# Working through an antibody interface with a Microviridae protein

Target, a Microviridae nonstructural protein: MRLGVFTVRDEKVGLFLPPFYARNKGEAIRSFADAARNKDHNFAKYPEDFTLYELGTFDDETSTFELPIPARVASVSEVMPDIS

Starting antibody Fv: VH: EVQLQQSGAELVRPGASVKLSCKASGYTSTNIIIHWVKQTPVHGLEWIGAIEISSGVIVYNQKFKGKATLTADISSTTAYMELRSLTSEDSAVYFCISQELFGVDEYWGQGTTLTVSS VL: DIVMTQSPSSLAVSAGEKVTLSCKSSQSVFNKYTGINFLAWYQQKPGLSPTLLIYWASKRASGVPDRFTGSGSGTDFTLTITSVQAEDLAVYYCKQSLILQTFGGGTKLEIK

Modelled complex:
């Protein structure tokens, strides 16, 4: 099975968080949005500071990665259209 | 705050299977990764694999495919590892480690000692 | 597979001495897009679980004393303990997390 490899960039610091795996982009967006809906989470506190990126894919059968140039997926504010 | 509770020590016969548990408490969400690590005097620490609790996504170290099966229960925030076809090489201390999906902190369980003896 | 090689395998020093532990990876653990070396150091005291000391090669985990310093980049990494104390008796492991996760074999530190 091929998994997507994703990360979140902290735009305030200019650093990426540890990467994580998801079956597809939609699942990664869901996990990211779930964290953003948690009022105690930094994503909710600083919605302009965090951006989801797709790093590439991982093949679970061969344990191999394909990591092209990171592709921007969405910011916290883009997955939470009304947070005011 | 965050605590991991691992199941108790196991003494089993070769050829059997065993299922170890790791319950995470103190988290405010289920965006949690649980890693499993084997420790022996000969090999030190070996990463077995990881499971994301809410999605069920699993990544294995290829060495442990077919030996270990990772599962999770979202409602209790509990991860499980089943080890099959046990041999003396499976005797070890097994740790679980939790991380928030979008965090850097990690928390280690106390370890579960597995002894495979005839 | 990224192989992590630690040296020395063990050493004994007197309290107050400086020690330097080496960790080398078979491939770079630096991600050029993130700017992160995915290298961590762990301390395991006798009878206890490992604890995180250093992440991203050089960042101290919460509560870790200043005498612990991580450095290095790419394939060559160092944990330095300045003025070793009796409570620093432990096995120290490095770990890469760029491609899956791989631990080094450990370095046992003893205090004379």
């Amino acid at each position: 099975m091929r998994l997507g490899v994703f990360t979140v960039r902290d735009e305030k610091v200019g650093l990426f968080l540890p990467p994580f795996y998801a079956r597809n982009k939609g699942e990664a967006i869901r996990s990211f949005a779930d964290a953003a809906r948690n009022k105690d989470h930094n994503f909710a506190k600083y919605p302009e500071d965090f951006t989801l990126y797709e790093l590439g894919t991982f093949d679970d059968e061969t344990s191999t990665f394909e990591l092209p140039i990171p592709a921007r997926v969405a910011s916290v504010s883009e997955v939470m259209p009304d947070i005011s | 705050e965050v605590q991991l509770q691992q199941s108790g020590a196991e003494l089993v016969r070769p050829g059997a299977s065993v299922k170890l548990s790791c319950k995470a408490s103190g988290y405010t969400s289920t965006n949690i990764i649980i890693h499993w690590v084997k420790q022996t005097p000969v090999h030190g620490l070996e990463w077995i694999g990881a499971i994301e609790i809410s999605s069920g996504v699993i990544v294995y170290n290829q060495k442990f495919k077919g030996k270990a099966t990772l599962t999770a229960d979202i409602s209790s925030t509990t991860a499980y590892m089943e080890l099959r076809s046990l041999t003396s090489e499976d005797s070890a201390v097994y740790f679980c480690i939790s991380q928030e999906l979008f965090g850097v902190d990690e928390y280690w369980g106390q370890g579960t000692t597995l002894t495979v003896s005839s | 597979d990224i192989v992590m090689t630690q040296s020395p395998s063990s050493l004994a020093v007197s309290a107050g001495e400086k020690v330097t532990l080496s960790c080398k990876s078979s491939q770079s653990v630096f991600n050029k897009y993130t700017g992160i070396n995915f290298l961590a150091w762990y301390q395991q005291k006798p009878g206890l679980s490992p604890t995180l000391l250093i992440y991203w090669a050089s960042k101290r985990a919460s509560g870790v004393p200043d005498r612990f310093t991580g450095s290095g980049s790419g394939t060559d990494f160092t944990l330095t303990i300045t003025s070793v104390q009796a409570e620093d008796l432990a096995v120290y492991y490095c770990k890469q997390s760029l491609i899956l996760q791989t631990f080094g074999g450990g370095t046992k530190l003893e205090i004379k």

The site includes a largely nonpolar stretch from F16 to Y21, helical residues such as E27 and S31, and strand and loop residues between L55 and P70. Target residues have no prefix, while H: and L: mark the antibody's heavy and light chains, each numbered sequentially.

All structures and binding outcomes here are computational estimates, and none has been measured. Each variant is made from the template, the best design so far, and compared with it.

## H:S55T/L:L100F

Problem: What follows from adding a methyl group in CDR-H2 and an aromatic ring in CDR-L3?

Solution: The modelled interaction is about the same, so the template stays. H:T55 keeps serine's backbone hydrogen bond to R23 and its contact with E27. L:F100 still rests against F58 but exchanges F65 for S63.

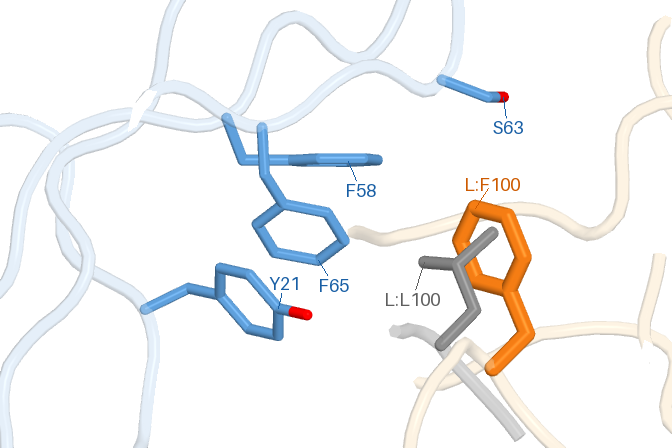
L:L100F, with the old side chain gray, the new one orange, and target residues Y21, F58, S63 and F65 blue. Dashes in these pictures mark polar contacts in a single prediction; the text goes by what most predictions agree on, which may be fewer bonds.

## L:T34I

Problem: How does isoleucine compare with threonine in CDR-L1?

Solution: The calculation favors it, and it enters the template. Threonine lies against F16, and isoleucine reaches L55 as well. Removing a hydroxyl probably suits these nonpolar surroundings.

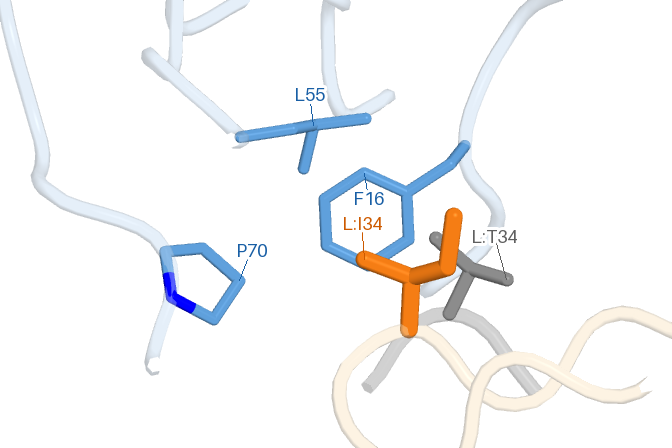
L:T34I beside target F16, L55 and P70.

## L:I99G

Problem: What happens when this CDR-L3 side chain is removed?

Solution: The modelled interaction gets stronger, and glycine is carried forward. Isoleucine packs against F65, which glycine only grazes, so contacts do not explain the gain. The loop may accommodate a β-branched residue poorly here.

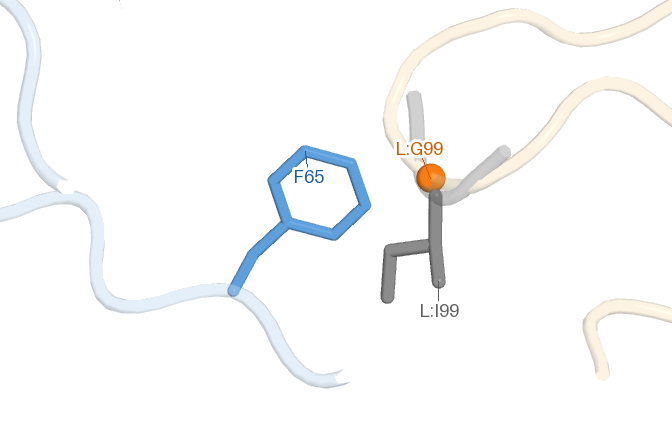
L:I99G beside target F65.

## H:S55N/L:I34Y

Problem: How does an amide in CDR-H2 fare alongside tyrosine in CDR-L1?

Solution: The pair is strongly disfavored by the calculation. H:N55 keeps the backbone bond to R23 and adds E27 packing, which this template lacks. L:Y34 still meets F16 and L55, but L:Y33 loses P68 and L:F38 loses P19. The bulky ring may displace its neighbors, although neither replacement is tested alone.

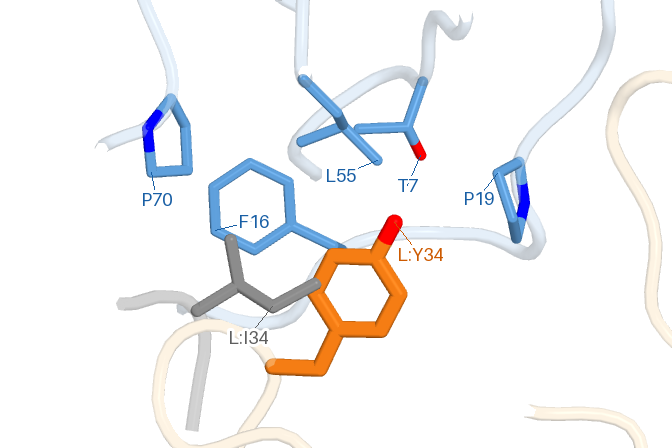
L:I34Y among target F16, P19, L55 and P70.

## H:G103L/L:G99D

Problem: What if a glycine in each CDR3 gains a side chain?

Solution: The change is predicted to be damaging and is dropped. H:L103 grazes P18, as glycine does, and also H41, while L:D99 settles against F65. Placing a carboxylate against a nonpolar ring may be costly, but the leucine could also be responsible.

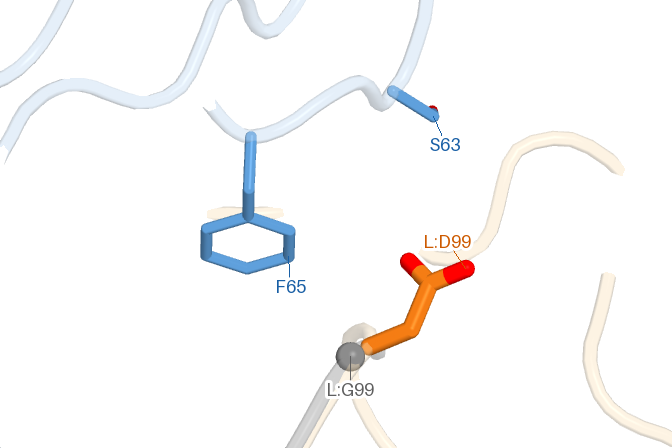
L:G99D beside target S63 and F65.

## L:N31L

Problem: Does exchanging a CDR-L1 amide for a hydrocarbon matter?

Solution: The modelled interaction gets weaker, so asparagine stays. Both residues only brush L67, but L:L100 loses its contact with F65. This suggests an indirect effect on how the light-chain loops sit.

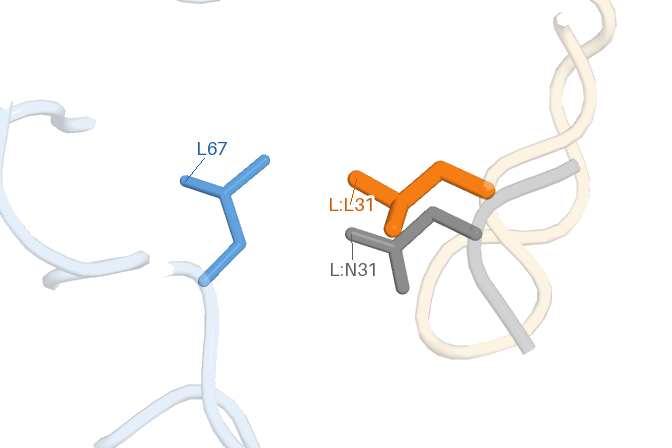
L:N31L beside target L67.

## L:Y33Q

Problem: What does a flexible amide do in place of this CDR-L1 ring?

Solution: It is predicted to be very damaging. Tyrosine lies across P68, I69 and P70. Glutamine hydrogen-bonds to the L67 backbone but packs only against P70, and L:L100 shifts from F65 to S63. The new bond apparently cannot make up for the ring's broad coverage.

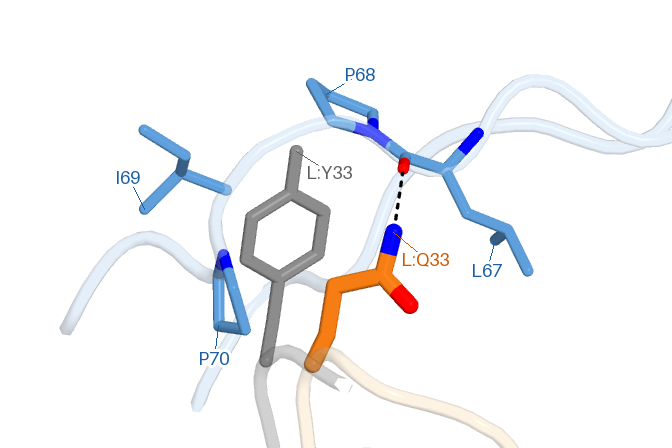
L:Y33Q along target L67, P68, I69 and P70.

## H:S55T/H:G103H

Problem: How does threonine in CDR-H2 combine with histidine in CDR-H3?

Solution: The calculation favors this variant, which becomes the template. H:T55 retains the backbone bond to R23 and adds packing against E27. Where glycine only skims P18, H:H103 rests against H41. That ring contact is a plausible contributor, though histidine's share is not isolated.

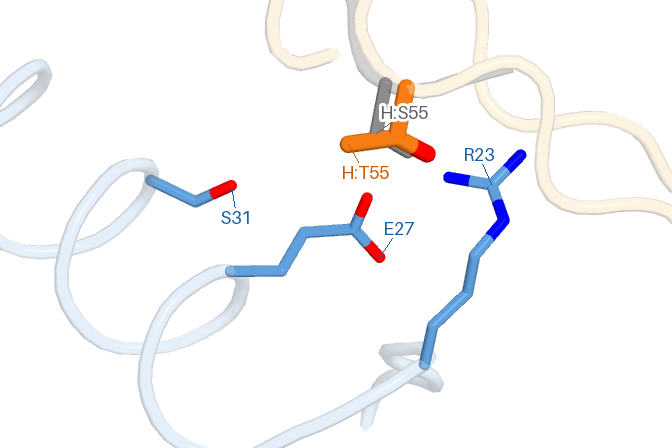
H:S55T near target R23, E27 and S31.

## H:L101Y/H:F102L

Problem: What if the aromatic and aliphatic positions trade places in CDR-H3?

Solution: The modelled interaction gets far weaker, and the antibody can no longer be placed reliably. In the template, H:L101 covers F20 and H:F102 nestles among V8, F20, S31, F32, A35 and F43. Leucine may underfill that pocket, or tyrosine may crowd its edge, but there are no trustworthy new contacts to check.

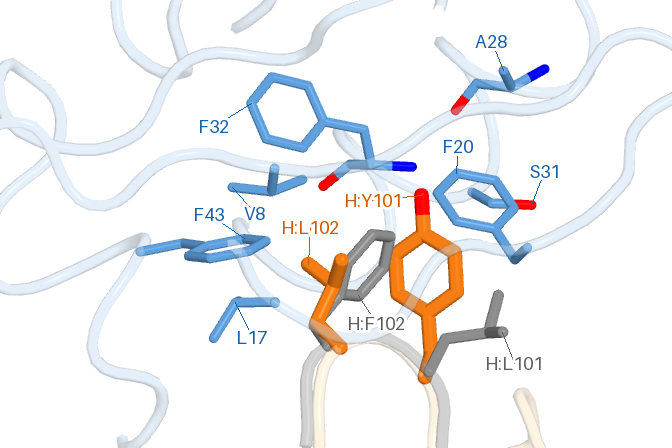
H:L101Y/H:F102L laid onto the template's pose, near target V8, F20, S31, F32 and F43.

## H:G56D/L:Y33P

Problem: What comes of an acid in CDR-H2 together with proline in CDR-L1?

Solution: The calculation strongly disfavors them. H:D56 makes a backbone hydrogen bond to R23, which glycine only brushes in this template. L:P33 keeps I69 and P70 but loses P68. The missing ring is a likely cause, given the result for L:Y33Q.

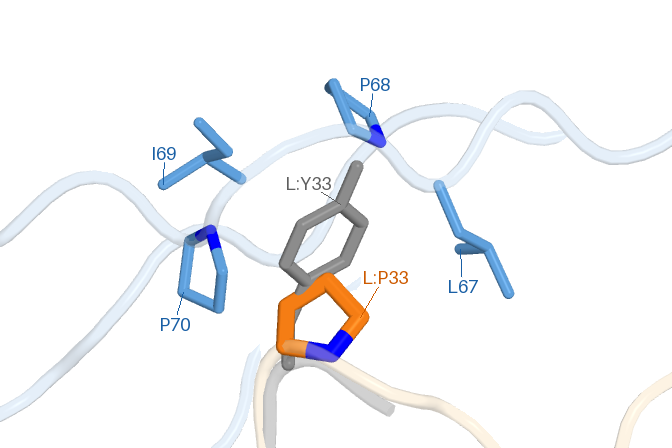
L:Y33P along target L67, P68, I69 and P70.

## L:L100V

Problem: How does shortening this CDR-L3 side chain play out?

Solution: It is predicted to be damaging, and leucine stays. Valine gives up F58 and F65 for S63. New backbone hydrogen bonds from H:Y60 and H:Q62 to S63 seem insufficient to offset losing both aromatic partners.

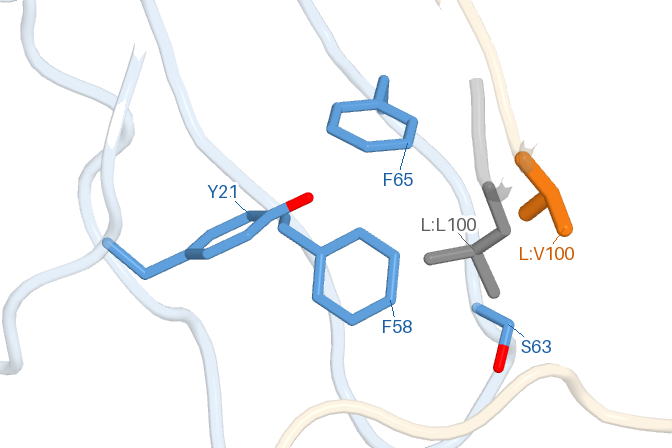
L:L100V among target Y21, F58, S63 and F65.

## H:L101Q

Problem: What is the effect of making this CDR-H3 position polar?

Solution: The modelled interaction weakens. Leucine sits against F20, whereas glutamine makes only glancing contact with F20 and S31. A hydrocarbon probably covers the phenyl ring better.

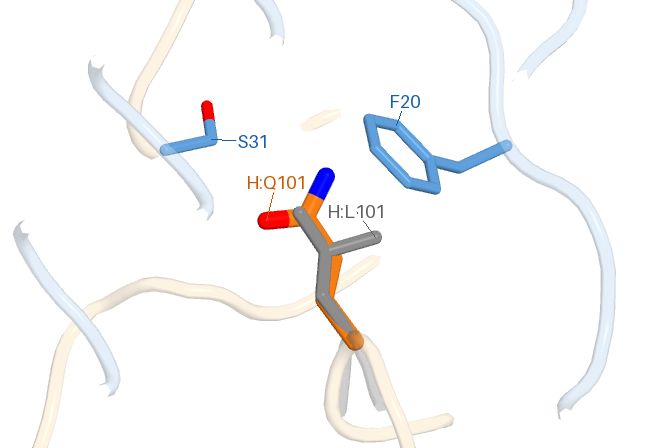
H:L101Q beside target F20 and S31.

## L:L98I

Problem: Does moving a side-chain branch in CDR-L3 make a difference?

Solution: It is predicted to be tolerated, with no clear gain, so leucine remains. Both isomers merely skim F65 and L67, which may leave little to distinguish them.

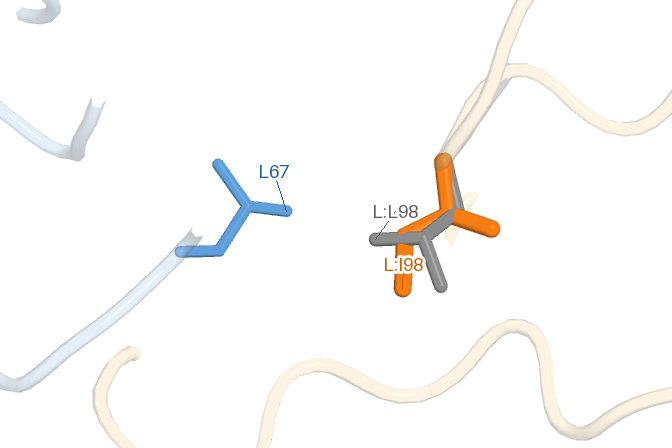
L:L98I beside target L67.

## L:Y33P

Problem: How does the CDR-L1 proline behave on its own?

Solution: The modelled interaction gets much weaker. Of tyrosine's three partners, only P70 remains. Proline is therefore enough to cause a large predicted loss without H:G56D, and the similar glutamine result points to the missing ring.

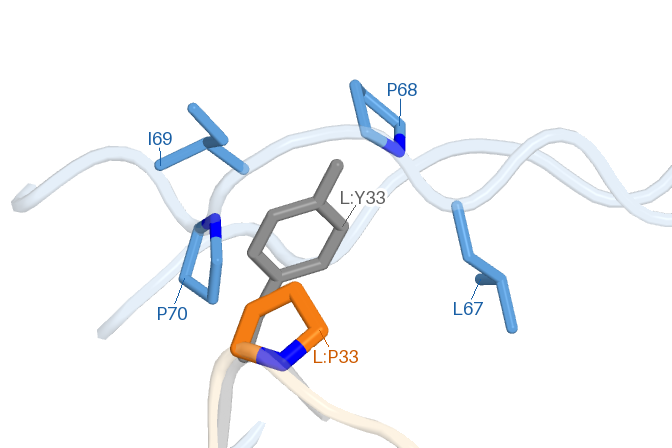
L:Y33P beside target L67, P68, I69 and P70.

## L:I34Q

Problem: What if this CDR-L1 side chain becomes longer and polar?

Solution: The calculation disfavors it, and isoleucine stays. Both residues meet F16 and L55, so the partners alone do not explain the loss. The amide probably pays a price for shedding water beside them.

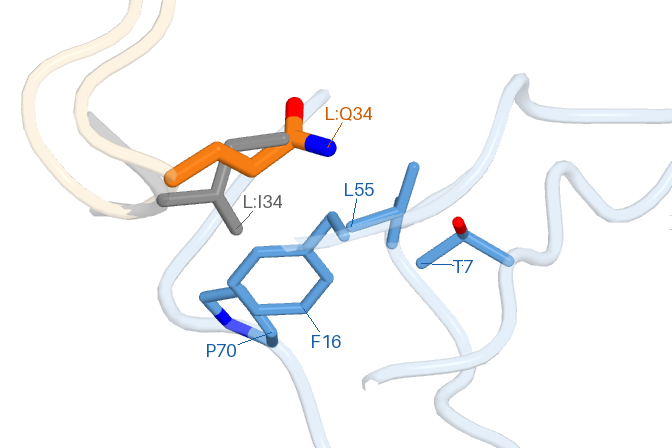
L:I34Q among target T7, F16, L55 and P70.

## H:E52L/L:G99M

Problem: How do nonpolar side chains fare in place of a CDR-H2 acid and a CDR-L3 glycine?

Solution: The pair is predicted to be advantageous and joins the template. H:E52 has no consistent partner, while H:L52 lightly touches Y21. L:M99 restores packing against F65, and nearby H:V57 engages Y21 and L:L98 engages L67. Flexible, uncharged methionine may fit better than isoleucine or aspartate, but removing the heavy-chain charge could matter as much.

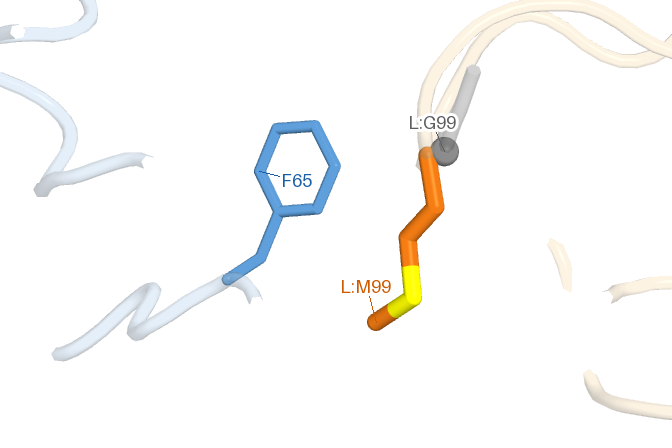
L:G99M beside target F65.

## L:I34V

Problem: What does trimming one carbon from this CDR-L1 residue do?

Solution: The modelled interaction hardly changes, and the template keeps isoleucine. Valine holds F16 but loses L55. Nonpolar character beside F16 thus seems more important than reaching L55.

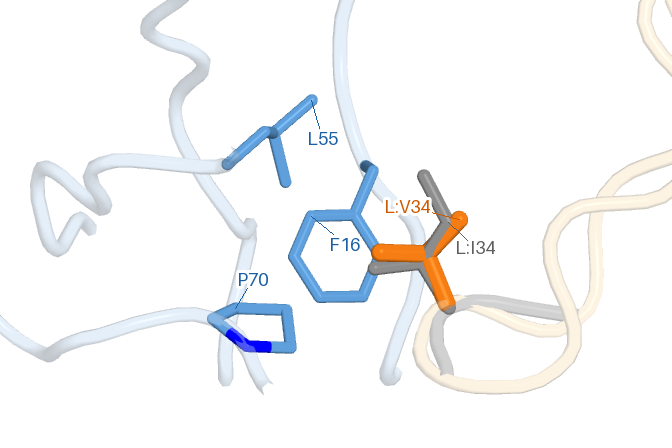
L:I34V near target F16, L55 and P70.

## H:H103F

Problem: How does a phenyl ring compare with imidazole in CDR-H3?

Solution: Phenylalanine is predicted to be tolerated but is not carried forward. Either ring lies against H41, suggesting that histidine's nitrogens are not essential.

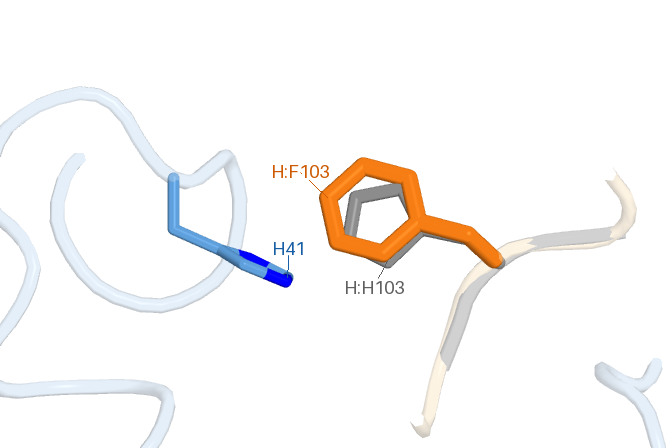
H:H103F beside target H41.

## What the target wants

The best design overall: VH: EVQLQQSGAELVRPGASVKLSCKASGYTSTNIIIHWVKQTPVHGLEWIGAILISTGVIVYNQKFKGKATLTADISSTTAYMELRSLTSEDSAVYFCISQELFHVDEYWGQGTTLTVSS VL: DIVMTQSPSSLAVSAGEKVTLSCKSSQSVFNKYIGINFLAWYQQKPGLSPTLLIYWASKRASGVPDRFTGSGSGTDFTLTITSVQAEDLAVYYCKQSLMLQTFGGGTKLEIK

It carries H:E52L/H:S55T/H:G103H/L:T34I/L:I99M. The calculation strongly favors it over the start, and its interface is predicted with confidence.

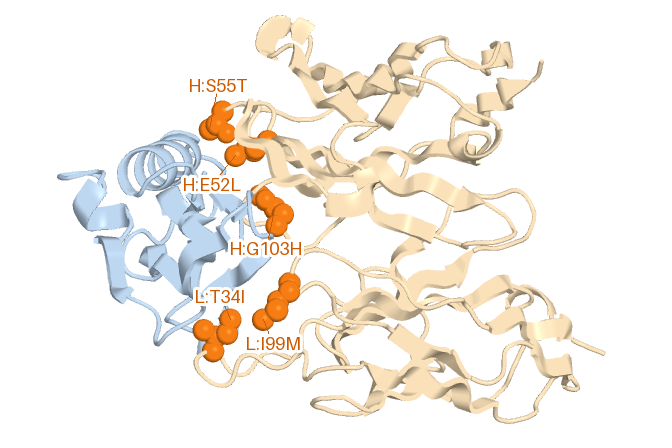
The final complex, with the target pale blue, the antibody pale orange, and side chains that differ from the start as orange spheres.

The predictions favor broad nonpolar coverage of the target's aromatic residues and prolines. The clearest case is the ring of L:Y33 across P68, I69 and P70. H:F102 fills the pocket around F20 and F32, although it is never replaced alone. Leucine suits H:101 against F20, and L:100 appears to need enough length to reach F58.

Around these positions, the calculation prefers a compact hydrocarbon at L:34 and accepts either histidine or phenylalanine at H:103. It favors H:L52 and L:M99 as a pair, while H:T55 keeps a backbone hydrogen bond to R23.

The predictions argue against removing the L:Y33 ring, placing polar side chains at L:34 or H:101, shortening L:L100, or replacing L:N31 with leucine. They also caution against trading packing for hydrogen bonds, an exchange that weakens the modelled interaction at both L:33 and L:100.